# Reading a minibinder's interface with a DUF3617 protein

The target, a DUF3617 family protein from Hyphomicrobium: MHTAPQKFSRALTALAALTLAAGSAHAAAPSYVGTWASDLAQCKVPQERPEAPLVLQEKRFDQYETHCTFSSAEGAGDEWKVKANCQVEGDAQAYDFTLTVSGDTLTLTDDAGSQDLLRCR

The starting binder, 71 residues long: DMDELFERLEHEPPHPWFYLKRVEARMRRLIRERRQPPEVTARFDALLARYKRTGDLDALRRLYEEVRGAA

Structure prediction before any mutation:
């Protein structure tokens, strides 16, 4: 296939797509990654304080004495269903919840309801 | 201190679900330490869900006092 066979570049694009899939390891972080607080005044409170913000990473979150590791995070775009194993003041518990991101608002939803958090900058 | 956590929940803290998670953890630990029967865990779960719907913190506080005093 030469330059003229660019009319068949769909096949070469398919092979390039396989190459690009291998390079997908640099995909953007999930939309929920960041620091989030119920009041923006809390954004700089250190993690040693109970009023600290929620720090979300790709496979974990941390807030004060609550530390969770995600065993699964299924979803794409702006909604993620998470299964987590948490330590809350040293006590282990499982926690299933949904993270929904809309602009600068994170909504955390579980079996008891939803809570909105604002993105810290 | 559970009394401090209940006070913070009453005053609409900046991150109310975080304080509630600590109440959950401490209450389950206390139920276990006091060797309470499974019915107490079920009551706690129901009262926690009621609090989330209605804001009825007093019912949760009363269960805590009951379990704290258990021999």
């Amino acid at each position: 296939m030469h330059t003229a066979p660019q009319k068949f570049s769909r096949a070469l694009t398919a092979l390039a797509a396989l190459t690009l899939a291998a390079g997908s390891a640099h995909a953007a972080a999930p939309s929920y990654v960041g620091t989030w607080a119920s009041d923006l005044a809390q954004c700089k409170v250190p993690q040693e304080r109970p009023e600290a913000p929620l720090v979300l990473q790709e496979k974990r979150f941390d807030q004060y004495e609550t530390h969770c590791t995600f065993s699964s995070a299924e979803g794409a775009g702006d909604e993620w269903k998470v299964k987590a194993n948490c330590q809350v003041e040293g006590d282990a518990q499982a926690y299933d919840f949904t993270l929904t991101v809309s602009g600068d608002t994170l909504t955390l939803t579980d079996d008891a309801g939803s809570q909105d958090l604002l993105r810290c900058r | 201190d559970m009394d401090e956590l209940f006070e913070r929940l009453e005053h609409e803290p900046p991150h109310p679900w975080f304080y509630l998670k600590r109440v959950e953890a401490r209450m389950r630990r206390l139920i276990r330490e006091r060797r309470q029967p499974p019915e107490v865990t079920a009551r706690f779960d129901a009262l926690l869900a009621r609090y989330k719907r209605t804001g009825d913190l007093d019912a949760l506080r009363r269960l805590y006092e009951e379990v704290r005093g258990a021999a």

The target's strands offer a hydrophobic patch of Leu54, Phe61, Val88, Tyr95 and Leu108, alongside polar Gln63, Gln93 and Gln115. Acidic residues, including Glu51, Glu89, Asp91 and Asp110, lie nearby. The binder meets this surface mainly through helix 2.

All structures here are computed, and changes in binding are judged by prediction rather than experiment. Each mutant is compared with the parent sequence, meaning the best design so far. Residues below belong to the binder unless marked as the target's.

## Helix 2 along the target's acidic loop

Q: Ala25, on helix 2, rests against target Val88. What does A25K do?

A: The mutant is a poorer predicted binder, and it cannot be placed reliably on the target. Lysine is probably too bulky for this spot, despite the acids nearby.

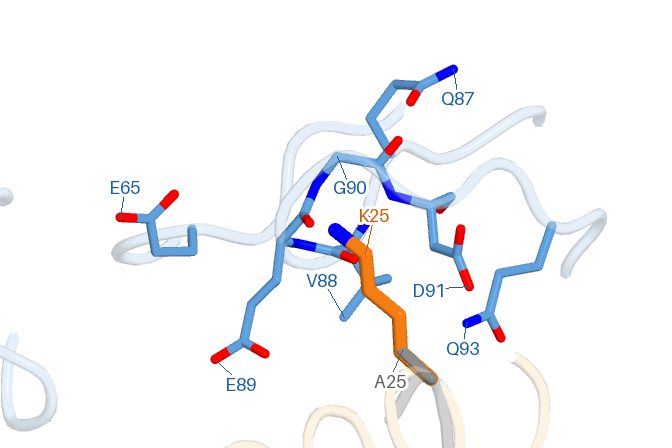
A25K overlaid on the parent's pose, with the old side chain gray, the new one orange, and target residues including Val88, Glu89 and Asp91 blue. Throughout, dashed lines are the polar contacts of just the one model drawn; only those that persist from model to model count as bonds in the text.

Q: What about A25S, at the same contact with target Val88?

A: Predicted binding is about the same, so Ala25 stays. Serine keeps the packing and hydrogen-bonds to the target's Val88 backbone and Asp91, while Lys21 loses its salt bridge to target Asp110. A small residue seems to fit, with gains and losses cancelling.

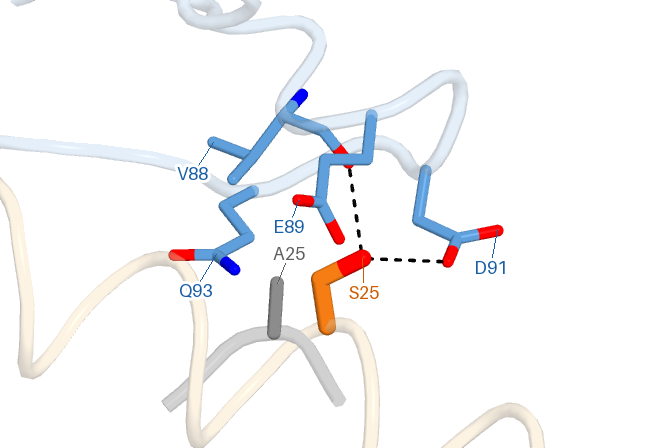
A25S beside target Val88, Glu89, Asp91 and Gln93.

Q: Arg22, on helix 2, lies against target Tyr64 and Glu89. How does R22K fare?

A: The modelled interaction gets weaker. Lysine keeps target Tyr64, but neither it nor Arg26 packs against target Glu89. With the charge unchanged, arginine's reach and flat end group are the likely advantage.

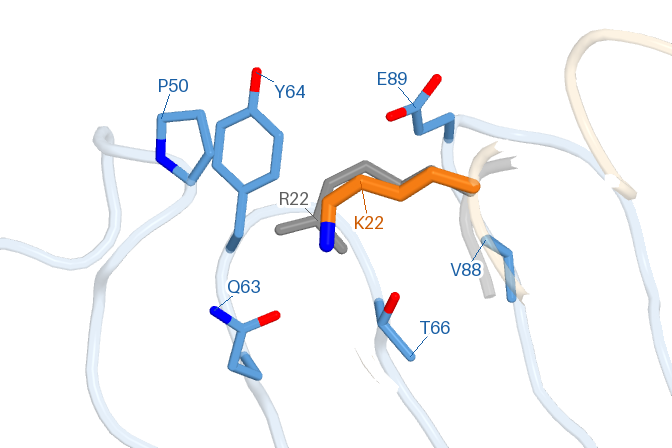
R22K near target Tyr64 and Glu89.

Q: Further along the helix, Arg32 forms a salt bridge with target Asp91. What follows from R32A?

A: This is a better predicted binder and becomes the parent sequence. Ala32 makes no lasting contact, but Ala25 now packs against target Asp91. The salt bridges from Lys21 to target Asp110 and from Arg29 to target Asp91 also disappear. Less crowding may let the helix settle in a way that outweighs the lost charge pairs.

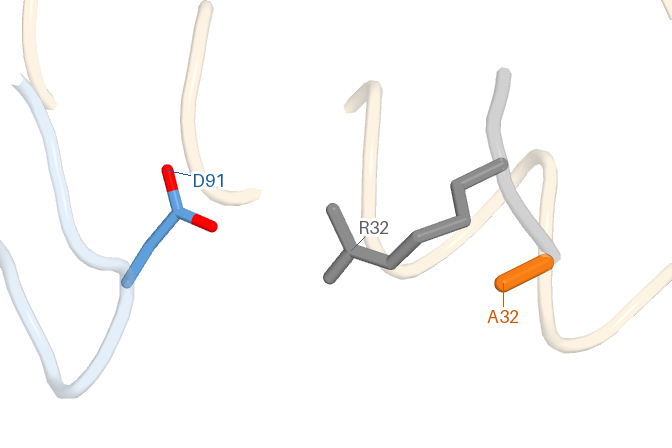
R32A near target Asp91.

## The hydrophobic patch and its flanks

Q: Loop residue Pro14 grazes target Gln115, Phe18 on helix 2 covers target Leu54 and Gln63, and Lys52 on helix 3 pairs with target Asp111 and touches target Ala112. What happens with P14A, F18W and K52Y together?

A: The modelled interaction gets far weaker, and the binder shifts. Trp18 reaches target Leu117 and hydrogen-bonds to target Gln63, Tyr52 loses the salt bridge, and Ala14 remains peripheral. Added bulk or lost charge could be responsible, but the effects cannot be separated.

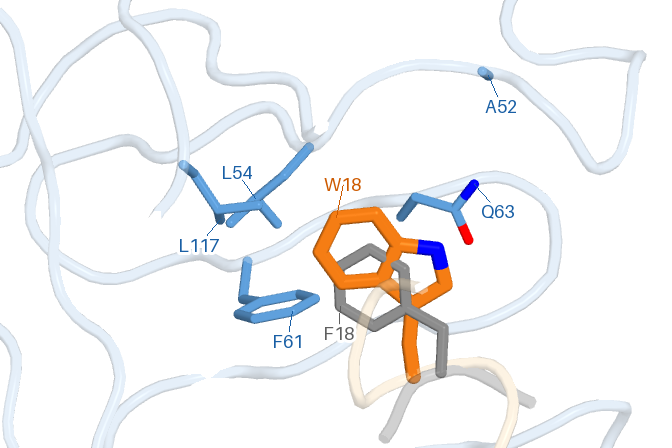
F18W among target Leu54, Phe61, Gln63 and Leu117.

Q: Arg8 on helix 1 pairs with target Glu51, Phe18 sits on target Leu54 and Gln63, and Leu20 brushes target Ala112. What do R8M, F18L and L20M do?

A: They give a far poorer predicted binder with no dependable placement. Methionine cannot keep Arg8's salt bridge, which may contribute, though no mutation is isolated here.

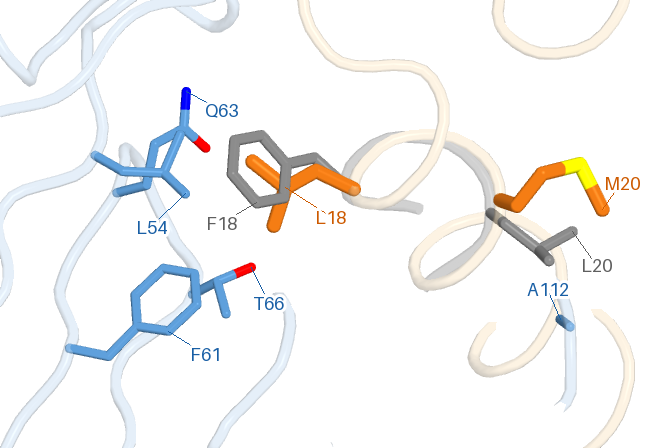
F18L and L20M with target Leu54, Phe61, Gln63 and Ala112.

Q: Gln36 lies in a loop with no regular target contact. What does Q36S change?

A: Predicted binding is essentially unchanged, and the parent sequence stays. Serine makes no lasting contact either, which probably explains the indifference.

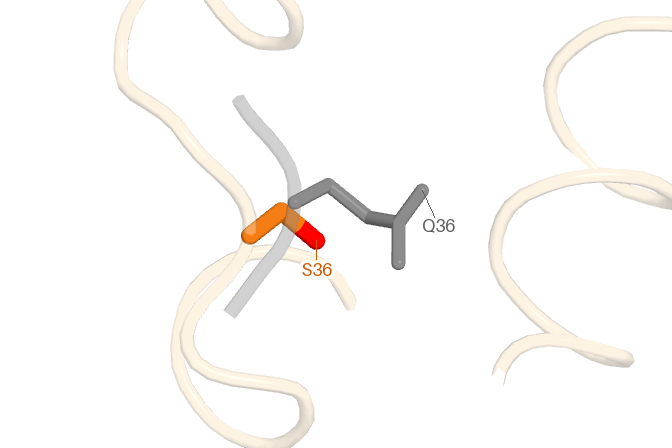
Q36S, with no target residue close enough to draw.

Q: Lys21, on helix 2, lies across target Val88 and Tyr95, with a backbone hydrogen bond to target Gln93. How does K21E fare?

A: The modelled interaction gets far weaker, and no reliable arrangement emerges. Glutamate probably offers too little hydrocarbon for this patch while bringing negative charge to an acidic surface.

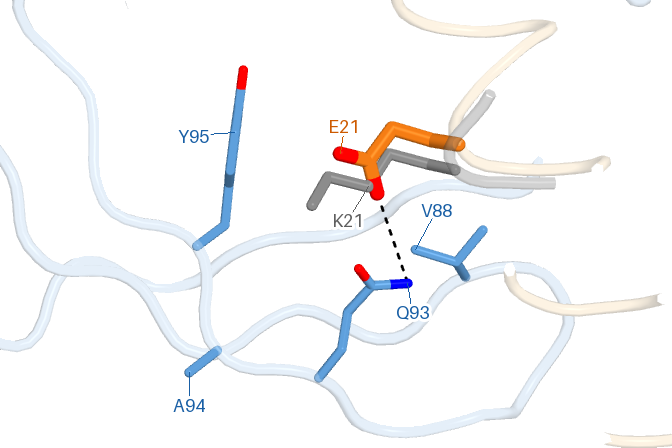
K21E beside target Val88, Gln93 and Tyr95.

Q: Return to Arg8 and its salt bridge with target Glu51. What does R8N do alone?

A: It makes a poorer predicted binder. Asn8 has no steady partner, and Lys21 loses its contacts with target Val88 and Gln93. The long, charged arginine may help hold the whole binder in position.

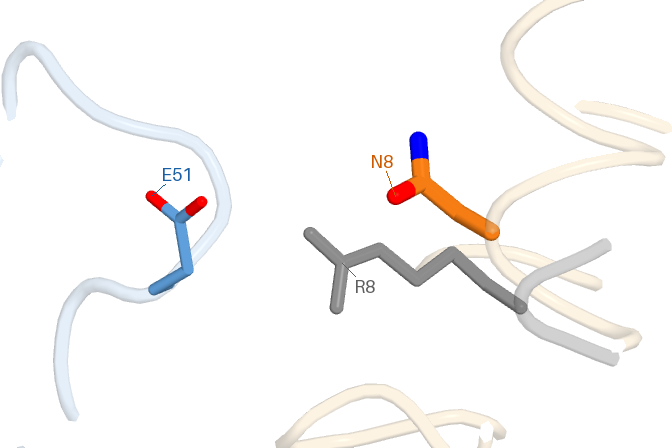
R8N near target Glu51.

## The binder's loop and the face of helix 2

Q: Pro16, just before helix 2, lightly touches target Gln115. What comes of P16A?

A: The modelled interaction gets weaker. Alanine touches just as lightly, but Trp17 trades packing against target Gln115 for contacts with target Asp110. Lys21 also pairs with that aspartate and loses its bond to target Gln93. Proline's rigidity may set how the helix begins.

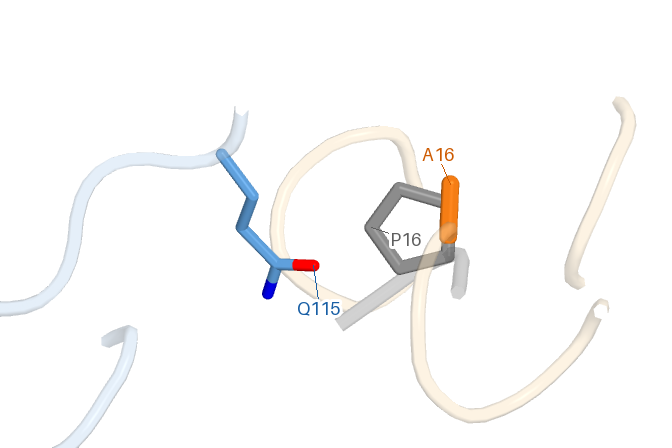
P16A near target Gln115.

Q: On helix 2, Leu20 skims target Ala112, Lys21 contacts target Val88, Gln93 and Tyr95, and Glu24 leans on target Gln93. What about L20I, K21G and E24P together?

A: The result is a far poorer predicted binder whose position is uncertain. Glycine removes side-chain packing, and both glycine and proline tend to disrupt the middle of a helix. Any of these effects could contribute.

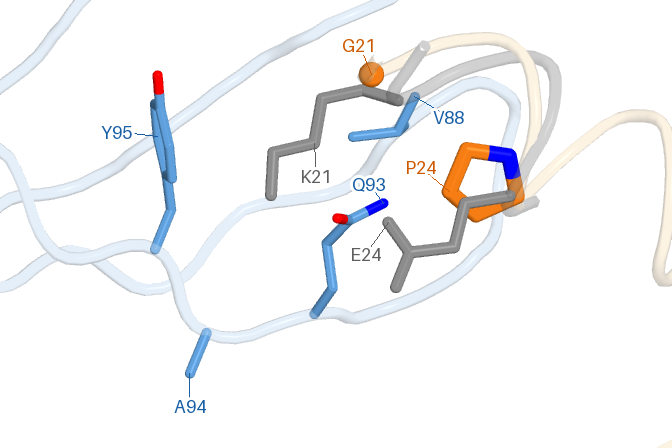
K21G and E24P beside target Val88, Gln93 and Tyr95.

Q: Trp17 nestles among target Phe61, Tyr95, Leu108 and Gln115, Ala25 meets target Val88 and Asp91, and Arg26 pairs with target Glu89. How does helix 2 take W17Y, A25V and R26N?

A: The modelled interaction gets far weaker, leaving no trustworthy structure to inspect. A smaller ring at 17, crowding at 25 and lost charge at 26 are all plausible causes.

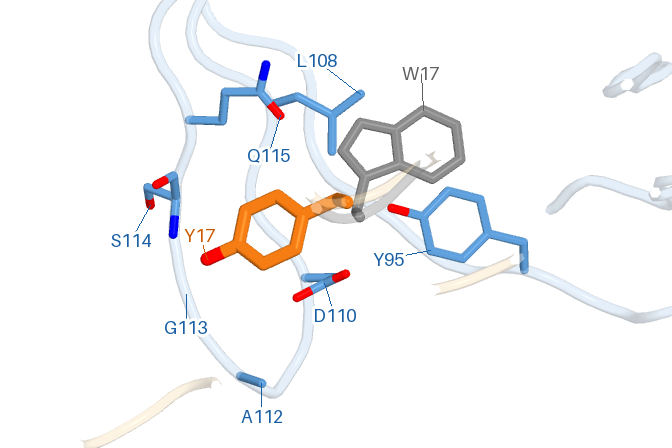
W17Y near target Tyr95, Leu108, Asp110 and Gln115.

Q: Pro14 makes only glancing contact with target Gln115. What does P14V do?

A: This mutant is a poorer predicted binder. Valine grazes target Ser38 and Gln115, and the contacts do not explain the loss.

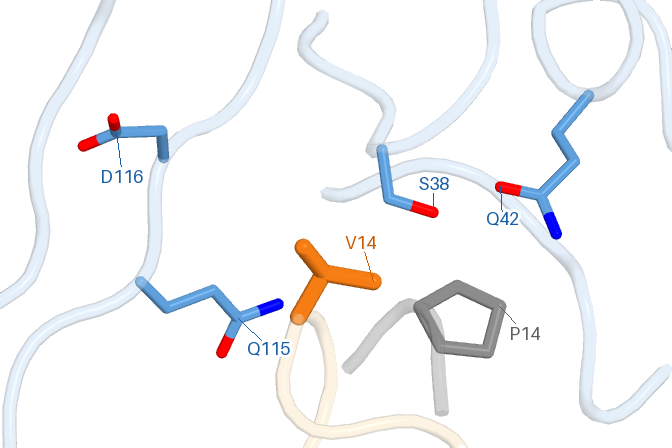
P14V near target Ser38 and Gln115.

Q: Phe18 presses against target Leu54 and Gln63. What happens with F18Q?

A: The modelled interaction gets far stronger, and F18Q joins R32A in the parent sequence. Gln18 hydrogen-bonds to the target's Pro50 backbone and Gln63. Elsewhere, Lys21 adds a hydrogen bond to target Gln93, and Arg28 pairs with target Asp91. Position 18 apparently faces the polar edge of the patch, where an amide can satisfy groups that a phenyl ring cannot.

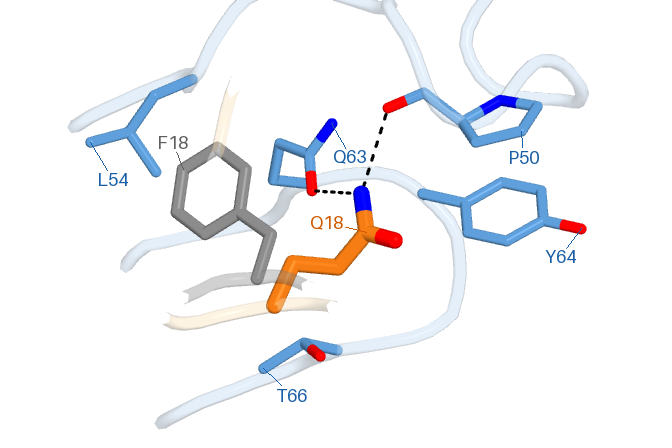
F18Q among target Pro50, Leu54 and Gln63.

Q: Arg29, on helix 2, now only brushes target Glu89. How does R29Y fare?

A: The modelled interaction holds about level, and Arg29 stays. Tyrosine finds no lasting contact, but in this parent there seems little to lose.

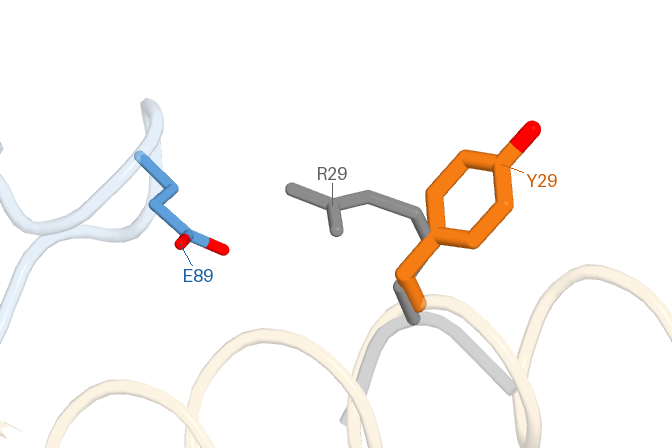
R29Y near target Glu89.

Q: Pro14 now touches target Glu51 and makes a backbone hydrogen bond to target Gln115. Lys21 lies on target Val88 and Tyr95 and bonds to target Gln93, while Ala59 on helix 4 has no steady target contact. What do P14G, K21L and A59G do?

A: They make a better predicted binder, and all are kept. Leu21 preserves the packing and backbone bond, though not lysine's side-chain hydrogen bond. Gly14 just grazes target Ser114, and Gly59 remains uninvolved. Trp17 regains target Gln115, while Arg29 replaces Arg28 as the partner of target Asp91. Leucine may suit the hydrophobic surface better, but the gain belongs to the combination.

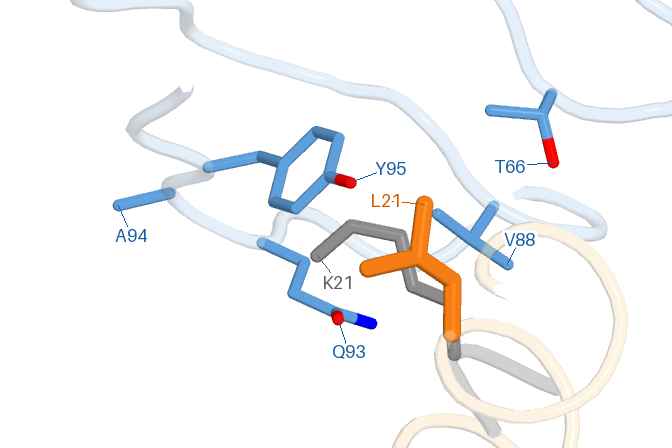
K21L beside target Val88, Gln93 and Tyr95.

## The whole interface

The best design carries P14G, F18Q, K21L, R32A and A59G. It is a far better predicted binder than the start, with a confidently modelled interface.

Its sequence: DMDELFERLEHEPGHPWQYLLRVEARMRRLIAERRQPPEVTARFDALLARYKRTGDLDGLRRLYEEVRGAA

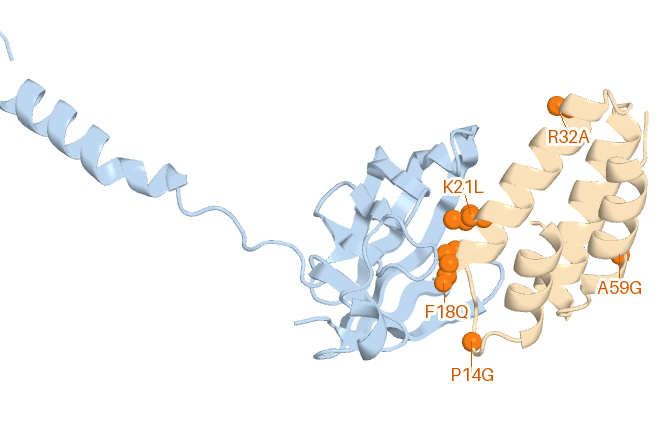
The final complex, with the target pale blue, the binder pale orange, and side chains that differ from the start as orange spheres.

The predictions favor an intact helix 2 with Trp17 on the target's hydrophobic patch, although that tryptophan is never changed alone. Beside it they favor polar glutamine at 18, facing target Gln63, and an aliphatic stretch at 21, over target Val88 and Tyr95. Position 25 does best with a small residue, and proline at 16 appears to help position the helix.

Around this core, the favored design meets the target's acids with positive charges: Arg8 at target Glu51, Arg22 and Arg26 at target Glu89, and Lys52 at target Asp111. Single mutations support arginine at 8 and 22, whereas alanine is preferred to arginine at 32. The predictions argue against negative charge at 21, a long side chain at 25, valine at 14 and, less directly, helix-breaking residues within helix 2.